How can a binder grip a surface that is already well served by water? The site on this target, a pectinesterase inhibitor domain-containing protein from Rubroshorea leprosula, is helical and largely polar, with several acidic side chains. Burying such groups is costly unless the binder replaces the hydrogen bonds they lose.

The target sequence is MASCPSFSVVFLATASLLLTGHATARNLEESYDLCQNADFKDLCRNTIQGTNDPNAAVEMSINKLITKTENVKKVDERVSKQPKMSACSSNYDSAINNLKKALESVKQKDKQALMTALSHVVEDYSTCDDMVADGPLKSPLGSSNQDMIQMVSNILALATMIKF

The starting binder, a nanobody, is EVQLVESGGGLVQAGGSLRLFCAASGFIFSVLAMAWLRQAPGKRREWVALIRFDGTTYYADSVKDRFTISRDNAKNTVSLQMNSLKPEDTAIYFCARRRLDGGFLWGQGTQVTVSS

Modelled complex:
């Protein structure tokens, strides 16, 4: 009374053939979770879109954050109705400059400079929130700042995965 | 583990001065912003002063020109010089470090009481 499933060695061998590096090697080894140390894991995974190279993940995430910061800056300027009266304009400029420094640090393989530049980006967004923490500006601008803070927090976690 | 230890609080007359001191350990001090927060009775904890890694300083409007934050990266210390103190400055003062998620991690605090 041997069960047919027990003699399905062909299915095990077929699974091993499917495992011949196609699904298992690509999925298991390349599904190593780059976002494992991220505080905002769903955001991290959406940002890196299946990228499994930590260098590429960091660069992609930085570029997306630069674009988002540029867009948020433009919205902030329109909402304030006066250019240069934006509460956060100089902080957003500083964040963009520090993100560009972070990109350069990846190219120069300087992990300490990368982590420092990204920490400065956290400060740029957070200082903006601190300076406008009088309440009424929390709705649209505060949500955008929190999104960007979460994004750079995830980039910091991704950067720990880089082996230079 | 991260430790932030405040000292220098006390009772002072209005118009007087006080210097708060914070010793920090358990992290790479030189790359993070440090801050002083305060909480008055019945009020929310509020940001008072911040000093960035590069020495750039920021102050709440209520303390600007009266308070001075400084840091010593070699000694991992932060201080807050408080001049021209007012009764409204009465609060528990917290040394704080920027968290990488944008918030603050603060110590136990030191009481400052400004009498009329």

Residues are numbered sequentially along each chain, not by an antibody scheme. All complexes here are models, and every binding outcome is predicted from them rather than measured.

At the start, the binder's Arg52 forms a salt bridge with the target's Asp124, and its Arg98 pairs with the target's Glu123 and Asp130. The binder's Phe53 lies against the target's His120 and Glu123. Each design adds one mutation to the current lead, which is initially this nanobody.

Is predicted binding worse or better with valine 31 to asparagine? Better, and this design becomes the current lead. Both side chains at this CDR1 position only graze the target's Thr116, Ser119 and His120. An amide may suit these polar surroundings better than a hydrophobic branch, but the contacts themselves do not explain the gain.

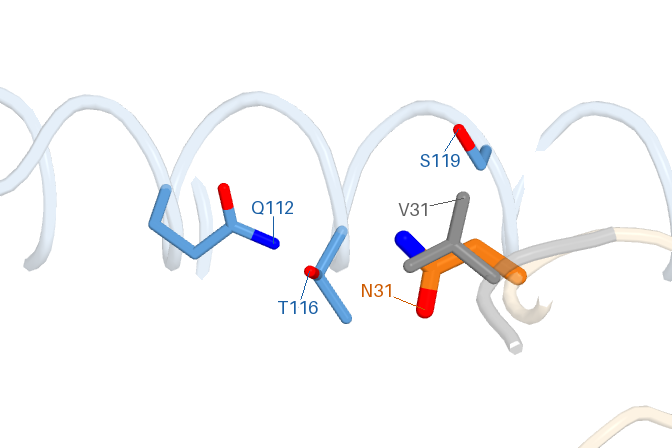
Valine 31 to asparagine near the target's Gln112, Thr116 and Ser119, with the old side chain gray, the new one orange and target residues blue. Throughout, dashed lines are the polar contacts of just the one model drawn; a bond that most other predictions lack is treated as absent in the text.

How does phenylalanine 53 to tyrosine change predicted affinity? It raises it, and the mutation joins Asn31 in the current lead. In CDR2, phenylalanine rests on the target's His120. Tyrosine keeps that contact, packs against Glu123 and hydrogen-bonds to the target's Asn98 and Asp124, while the binder's Arg52 gains a hydrogen bond to the target's Thr127. The hydroxyl probably lets the ring satisfy polar groups as well as cover them.

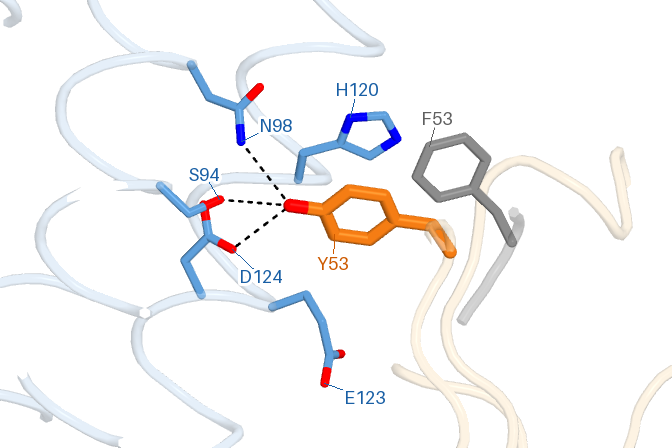
Phenylalanine 53 to tyrosine with the target's Asn98, His120, Glu123 and Asp124.

Does arginine 99 to proline reduce the binder's affinity? Yes, predicted affinity falls sharply. This CDR3 arginine scarcely reaches the target's Val122, yet with proline the binder has no reliable placement. So little direct contact is at stake that the likelier cause is proline's restricted backbone distorting the loop beside the binder's Arg98.

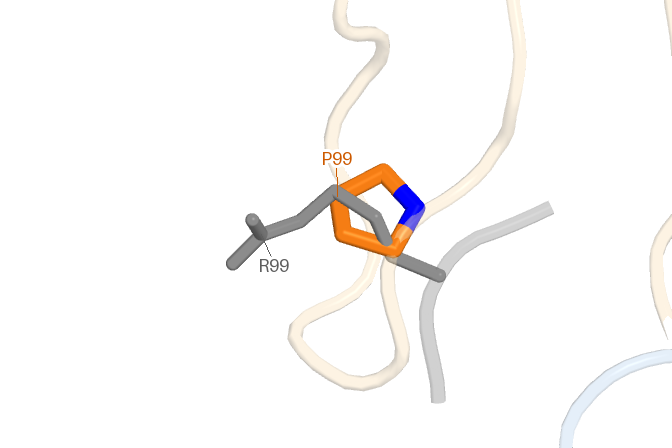
Arginine 99 to proline, with no target residue close enough to be drawn.

Is modeled binding worse or better with arginine 52 to tyrosine? Much worse. The CDR2 arginine packs on the target's Glu123, forms a salt bridge with Asp124 and hydrogen-bonds to Thr127. The tyrosine design yields no trustworthy complex. A rigid, neutral ring cannot replace the charge pairing, and it may also fit poorly here.

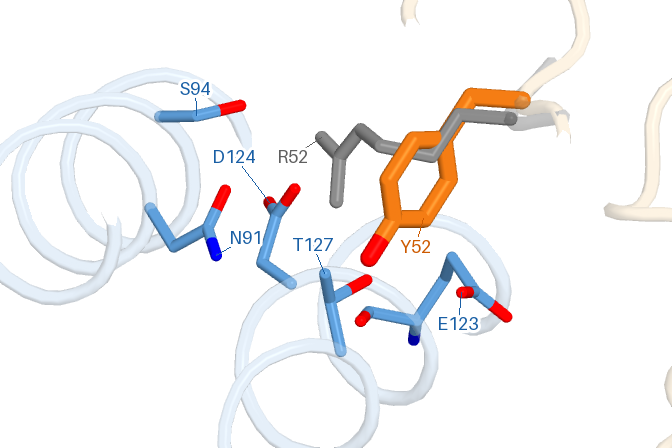
Arginine 52 to tyrosine, laid onto the earlier design's pose, with the target's Glu123, Asp124 and Thr127.

How does arginine 52 to lysine change predicted affinity? It raises it greatly, and the current lead now carries Asn31, Lys52 and Tyr53. Lysine keeps the salt bridge to the target's Asp124 and the packing on Glu123. It lies against Thr127 instead of hydrogen-bonding to it, and bonds to the target's Asn91.

Nearby, the binder's Leu32 settles on the target's Ser119, its Ala33 backbone hydrogen-bonds to Glu123, and its Tyr53 packs on Asp124. A positive charge on a smaller head group seems to let both CDR1 and CDR2 seat more closely.

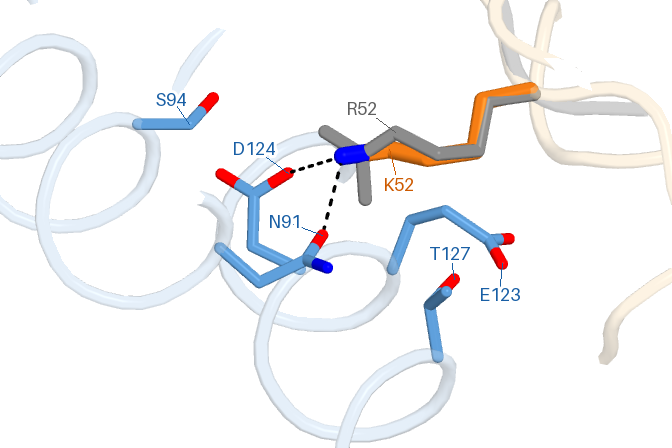
Arginine 52 to lysine with the target's Asn91, Glu123, Asp124 and Thr127.

Does alanine 33 to proline reduce affinity for the target? Yes, a steep drop is predicted. This CDR1 alanine touches the target's Glu123 and hydrogen-bonds to it through the backbone, whereas the proline design finds no convincing pose. Proline has no backbone NH to offer a carboxylate, which could explain the loss, and it may also bend the loop.

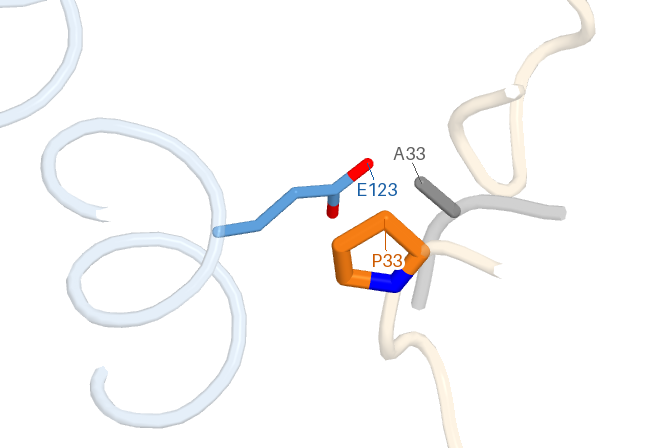
Alanine 33 to proline beside the target's Glu123.

Is binding expected to be worse or better with tyrosine 53 to phenylalanine? Far worse. The ring still packs on the target's His120 and Glu123, and its backbone now bonds to Glu123, but the hydrogen bonds to the target's Asn98 and Asp124 vanish. The binder's Lys52 also loses packing on Thr127, as does its Arg98 on Glu123. Only a hydroxyl is removed, so this reversal supports that group's value alongside Lys52 too.

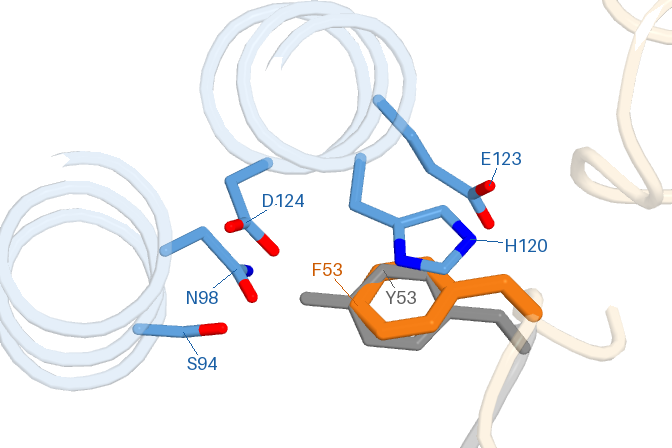
Tyrosine 53 to phenylalanine with the target's Asn98, His120, Glu123 and Asp124.

How does glycine 102 to methionine change computed affinity? It lowers it greatly. The CDR3 glycine only skims the target's Val122 and Ser126, and methionine makes no lasting contact. The binder's Leu100 shifts from the target's Ser119 to Val122 and Leu156, while its Leu32 leaves Ser119 and its Lys52 stops packing on Glu123. The added side chain appears to unsettle the fit well beyond its own loop.

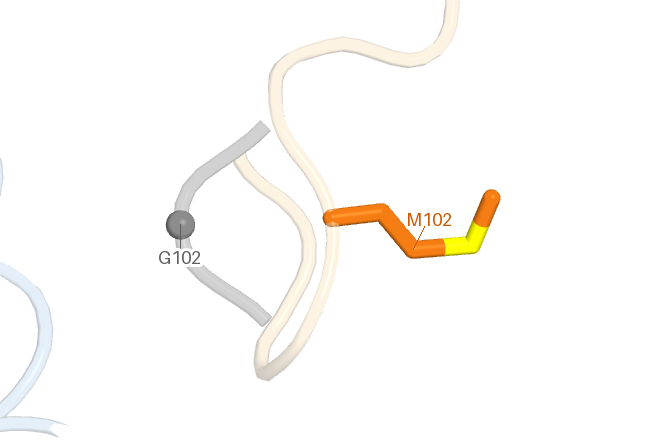
Glycine 102 to methionine, with the old binder laid onto the new pose and no target residue near enough to be drawn.

Does arginine 98 to glycine reduce the binder's affinity? Yes, in the prediction it falls heavily. This CDR3 arginine packs on the target's Glu123 and Ser126 and forms salt bridges with Glu123 and Asp130. With glycine, the model cannot place the binder with confidence. Losing the long, charged side chain probably leaves those acids without a key partner.

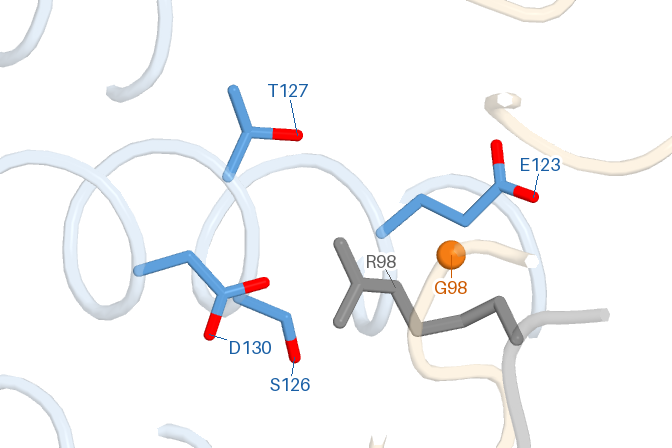
Arginine 98 to glycine with the target's Glu123, Ser126, Thr127 and Asp130.

Is predicted binding worse or better with tyrosine 53 to arginine? Much worse. Tyrosine's packing on the target's His120, Glu123 and Asp124 and its hydrogen bonds give way to an uncertain pose. Although acids lie nearby, a flexible cation seems a poor substitute for the ring, especially next to the binder's already positive Lys52.

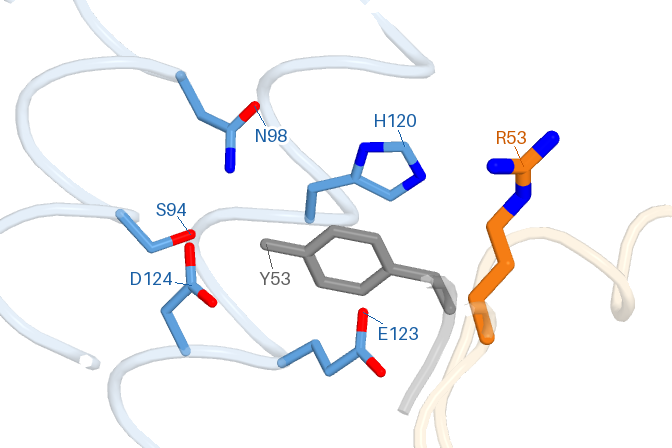
Tyrosine 53 to arginine with the target's Asn98, His120, Glu123 and Asp124.

How does glycine 102 to asparagine change predicted affinity? It lowers it substantially. Unlike glycine, asparagine hydrogen-bonds to the target's Ser126 and Asp129 and packs on Ser126 and Ile149. However, the binder's Leu32 and Leu100 both leave the target's Ser119, and its Lys52 loses packing on Glu123. The new local bonds apparently cannot repay the disturbance elsewhere.

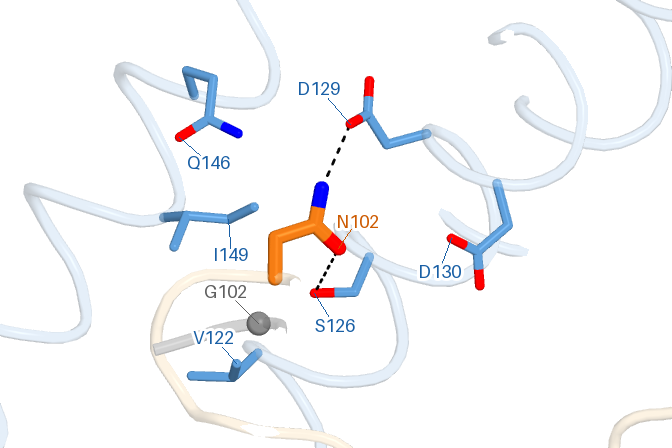
Glycine 102 to asparagine with the target's Ser126, Asp129 and Ile149.

Does glycine 102 to proline reduce affinity for the target? Yes, modeled affinity drops a long way. Proline finds no steady partner where glycine brushes the target's Val122 and Ser126. The binder's Leu100 gains contact with Val122, but its Leu32 loses Ser119, and its Ala33 and Lys52 no longer pack on Glu123. The loop may need a backbone shape that glycine allows and proline forbids.

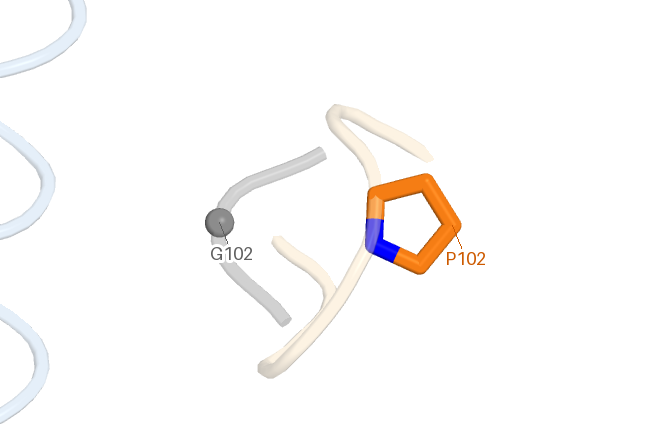
Glycine 102 to proline, with the old binder laid onto the new pose and no target residue within drawing range.

Is computed binding worse or better with glycine 102 to serine? Far worse. Serine rests on the target's Ser126 and the binder's Leu100 reaches Val122, yet the binder's Leu32, Ala33 and Lys52 lose the same packing as with proline. Since even a small side chain does this, the position probably depends on glycine's backbone freedom or minimal size.

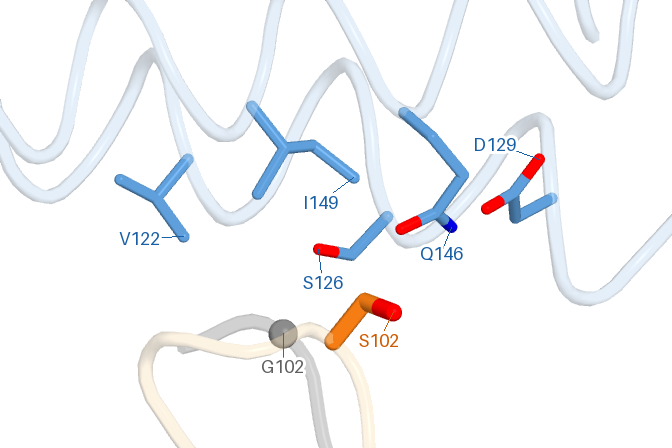
Glycine 102 to serine with the target's Val122, Ser126 and Asp129.

How does tyrosine 53 to lysine change predicted affinity? It lowers it sharply. No dependable complex emerges once the ring on the target's His120 and the hydrogen bonds to the target's Asn98 and Asp124 are gone. As with arginine, positive charge seems unable to replace a flat, polar side chain here, although lysine suits the neighboring position.

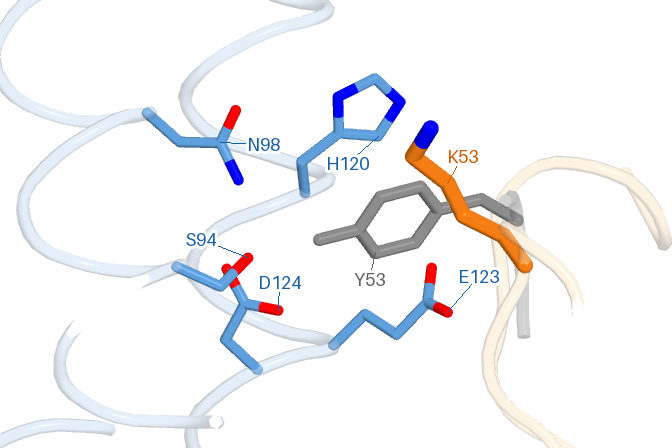
Tyrosine 53 to lysine with the target's Asn98, His120, Glu123 and Asp124.

Does leucine 50 to methionine reduce the binder's affinity? No, predicted affinity holds about steady, and the current lead keeps leucine. This CDR2 leucine lightly touches the target's Glu123, Thr127 and Asp130, while methionine packs on Thr127. The target's Glu123 gains contact with the binder's Leu32 and Tyr53 backbone but loses its salt bridge with Arg98. The gains and the loss may roughly cancel.

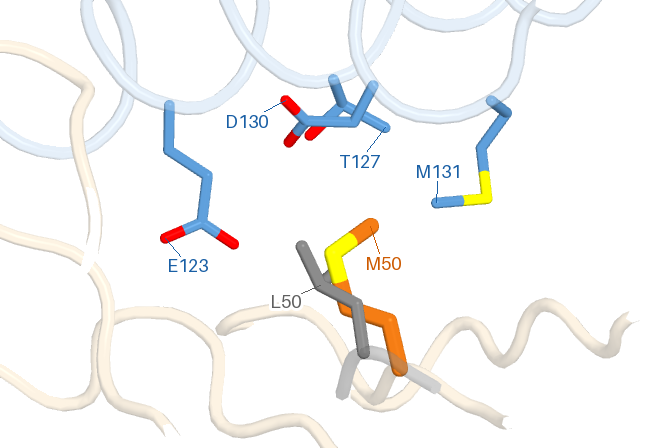
Leucine 50 to methionine with the target's Glu123, Thr127, Asp130 and Met131.

Is modeled binding worse or better with leucine 100 to glutamine? Worse. In CDR3, leucine lies on the target's Ser119, whereas glutamine lies on Leu156. The binder's framework Trp47 gains packing and a hydrogen bond to the backbone of the target's Asp130, but its Ala33 loses the backbone bond to Glu123. A polar amide may suit this partly hydrophobic patch less well, shifting the binder.

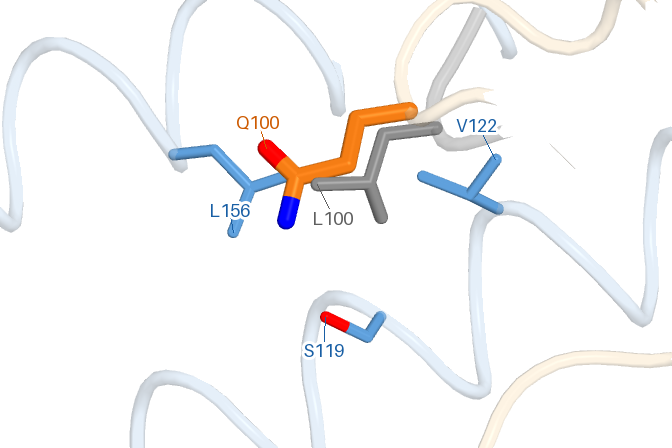
Leucine 100 to glutamine with the target's Ser119, Val122 and Leu156.

How does tyrosine 53 to histidine change predicted affinity? It leaves it about the same, so tyrosine stays. Histidine still packs on the target's His120 and Glu123 and hydrogen-bonds to them instead of to Asn98 and Asp124. The binder's Arg98 trades its packing and salt bridge with Glu123 for a hydrogen bond to the target's Ser126, and its Lys52 loses packing on Thr127. What seems to matter at position 53 is a ring that can hydrogen-bond, with some freedom in its partners.

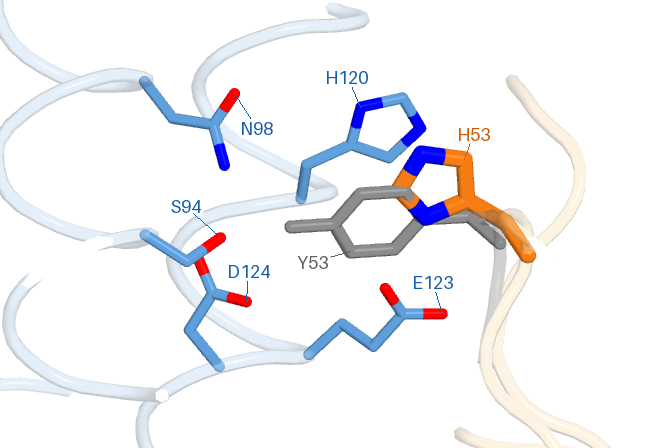
Tyrosine 53 to histidine with the target's Asn98, His120, Glu123 and Asp124.

Does leucine 50 to isoleucine reduce affinity for the target? No, the prediction is roughly unchanged, and the mutation is not kept. Isoleucine packs on the target's Asp130, which leucine only brushes, and the binder's Trp47 gains contact there too. As with methionine, extra packing brings no clear benefit, suggesting that the position tolerates similar hydrophobic side chains.

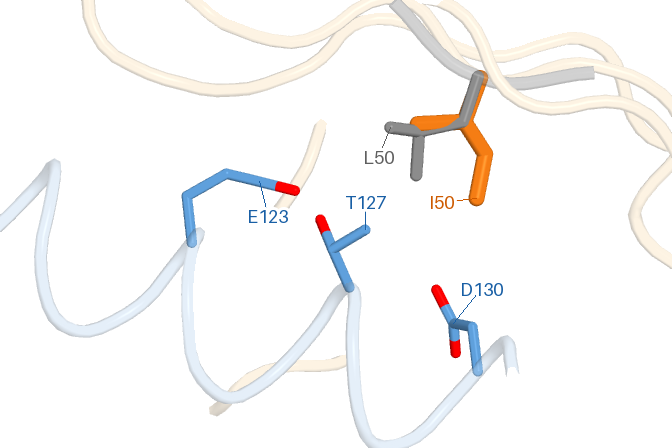
Leucine 50 to isoleucine with the target's Glu123, Thr127 and Asp130.

The best design overall combines valine 31 to asparagine, arginine 52 to lysine and phenylalanine 53 to tyrosine. It is predicted to bind far better than the starting nanobody, and its interface is modeled with confidence.

Its sequence is EVQLVESGGGLVQAGGSLRLFCAASGFIFSNLAMAWLRQAPGKRREWVALIKYDGTTYYADSVKDRFTISRDNAKNTVSLQMNSLKPEDTAIYFCARRRLDGGFLWGQGTQVTVSS

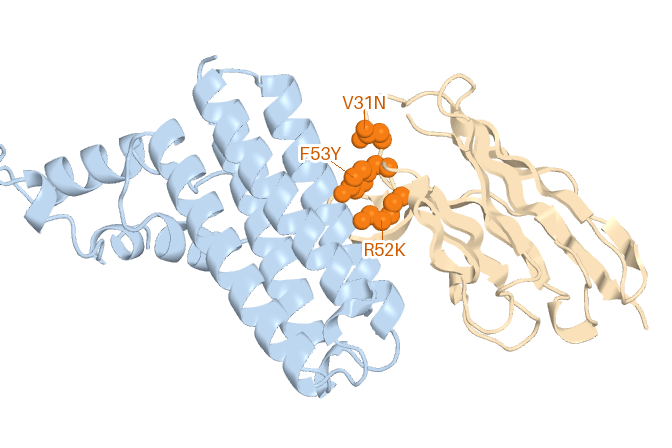
The final complex, with the target pale blue, the binder pale orange and the side chains that differ from the start as orange spheres.

For this target, the predictions favor a binder that meets the acidic Glu123, Asp124 and Asp130 with well-placed charges and hydrogen bonds. Binder position 52 does best with lysine, reaching the target's Asp124 and Asn91, and position 98 should keep its arginine facing Glu123 and Asp130. Position 53 calls for a polar ring over the target's His120, either tyrosine or histidine. Ala33 offers a backbone hydrogen bond to the target's Glu123. Around this center, the binder's Leu32 and Leu100 rest on the target's Ser119, and its Trp47 and Tyr58 on Met131. Asparagine is preferred to valine at binder position 31, while leucine, methionine and isoleucine serve about equally at 50.

The predictions argue against proline at binder positions 33 and 99, tyrosine at 52, phenylalanine or a long cation at 53, glycine at 98, glutamine at 100 and every tested replacement of Gly102. They favor a new contact only when the rest of the interface stays well seated.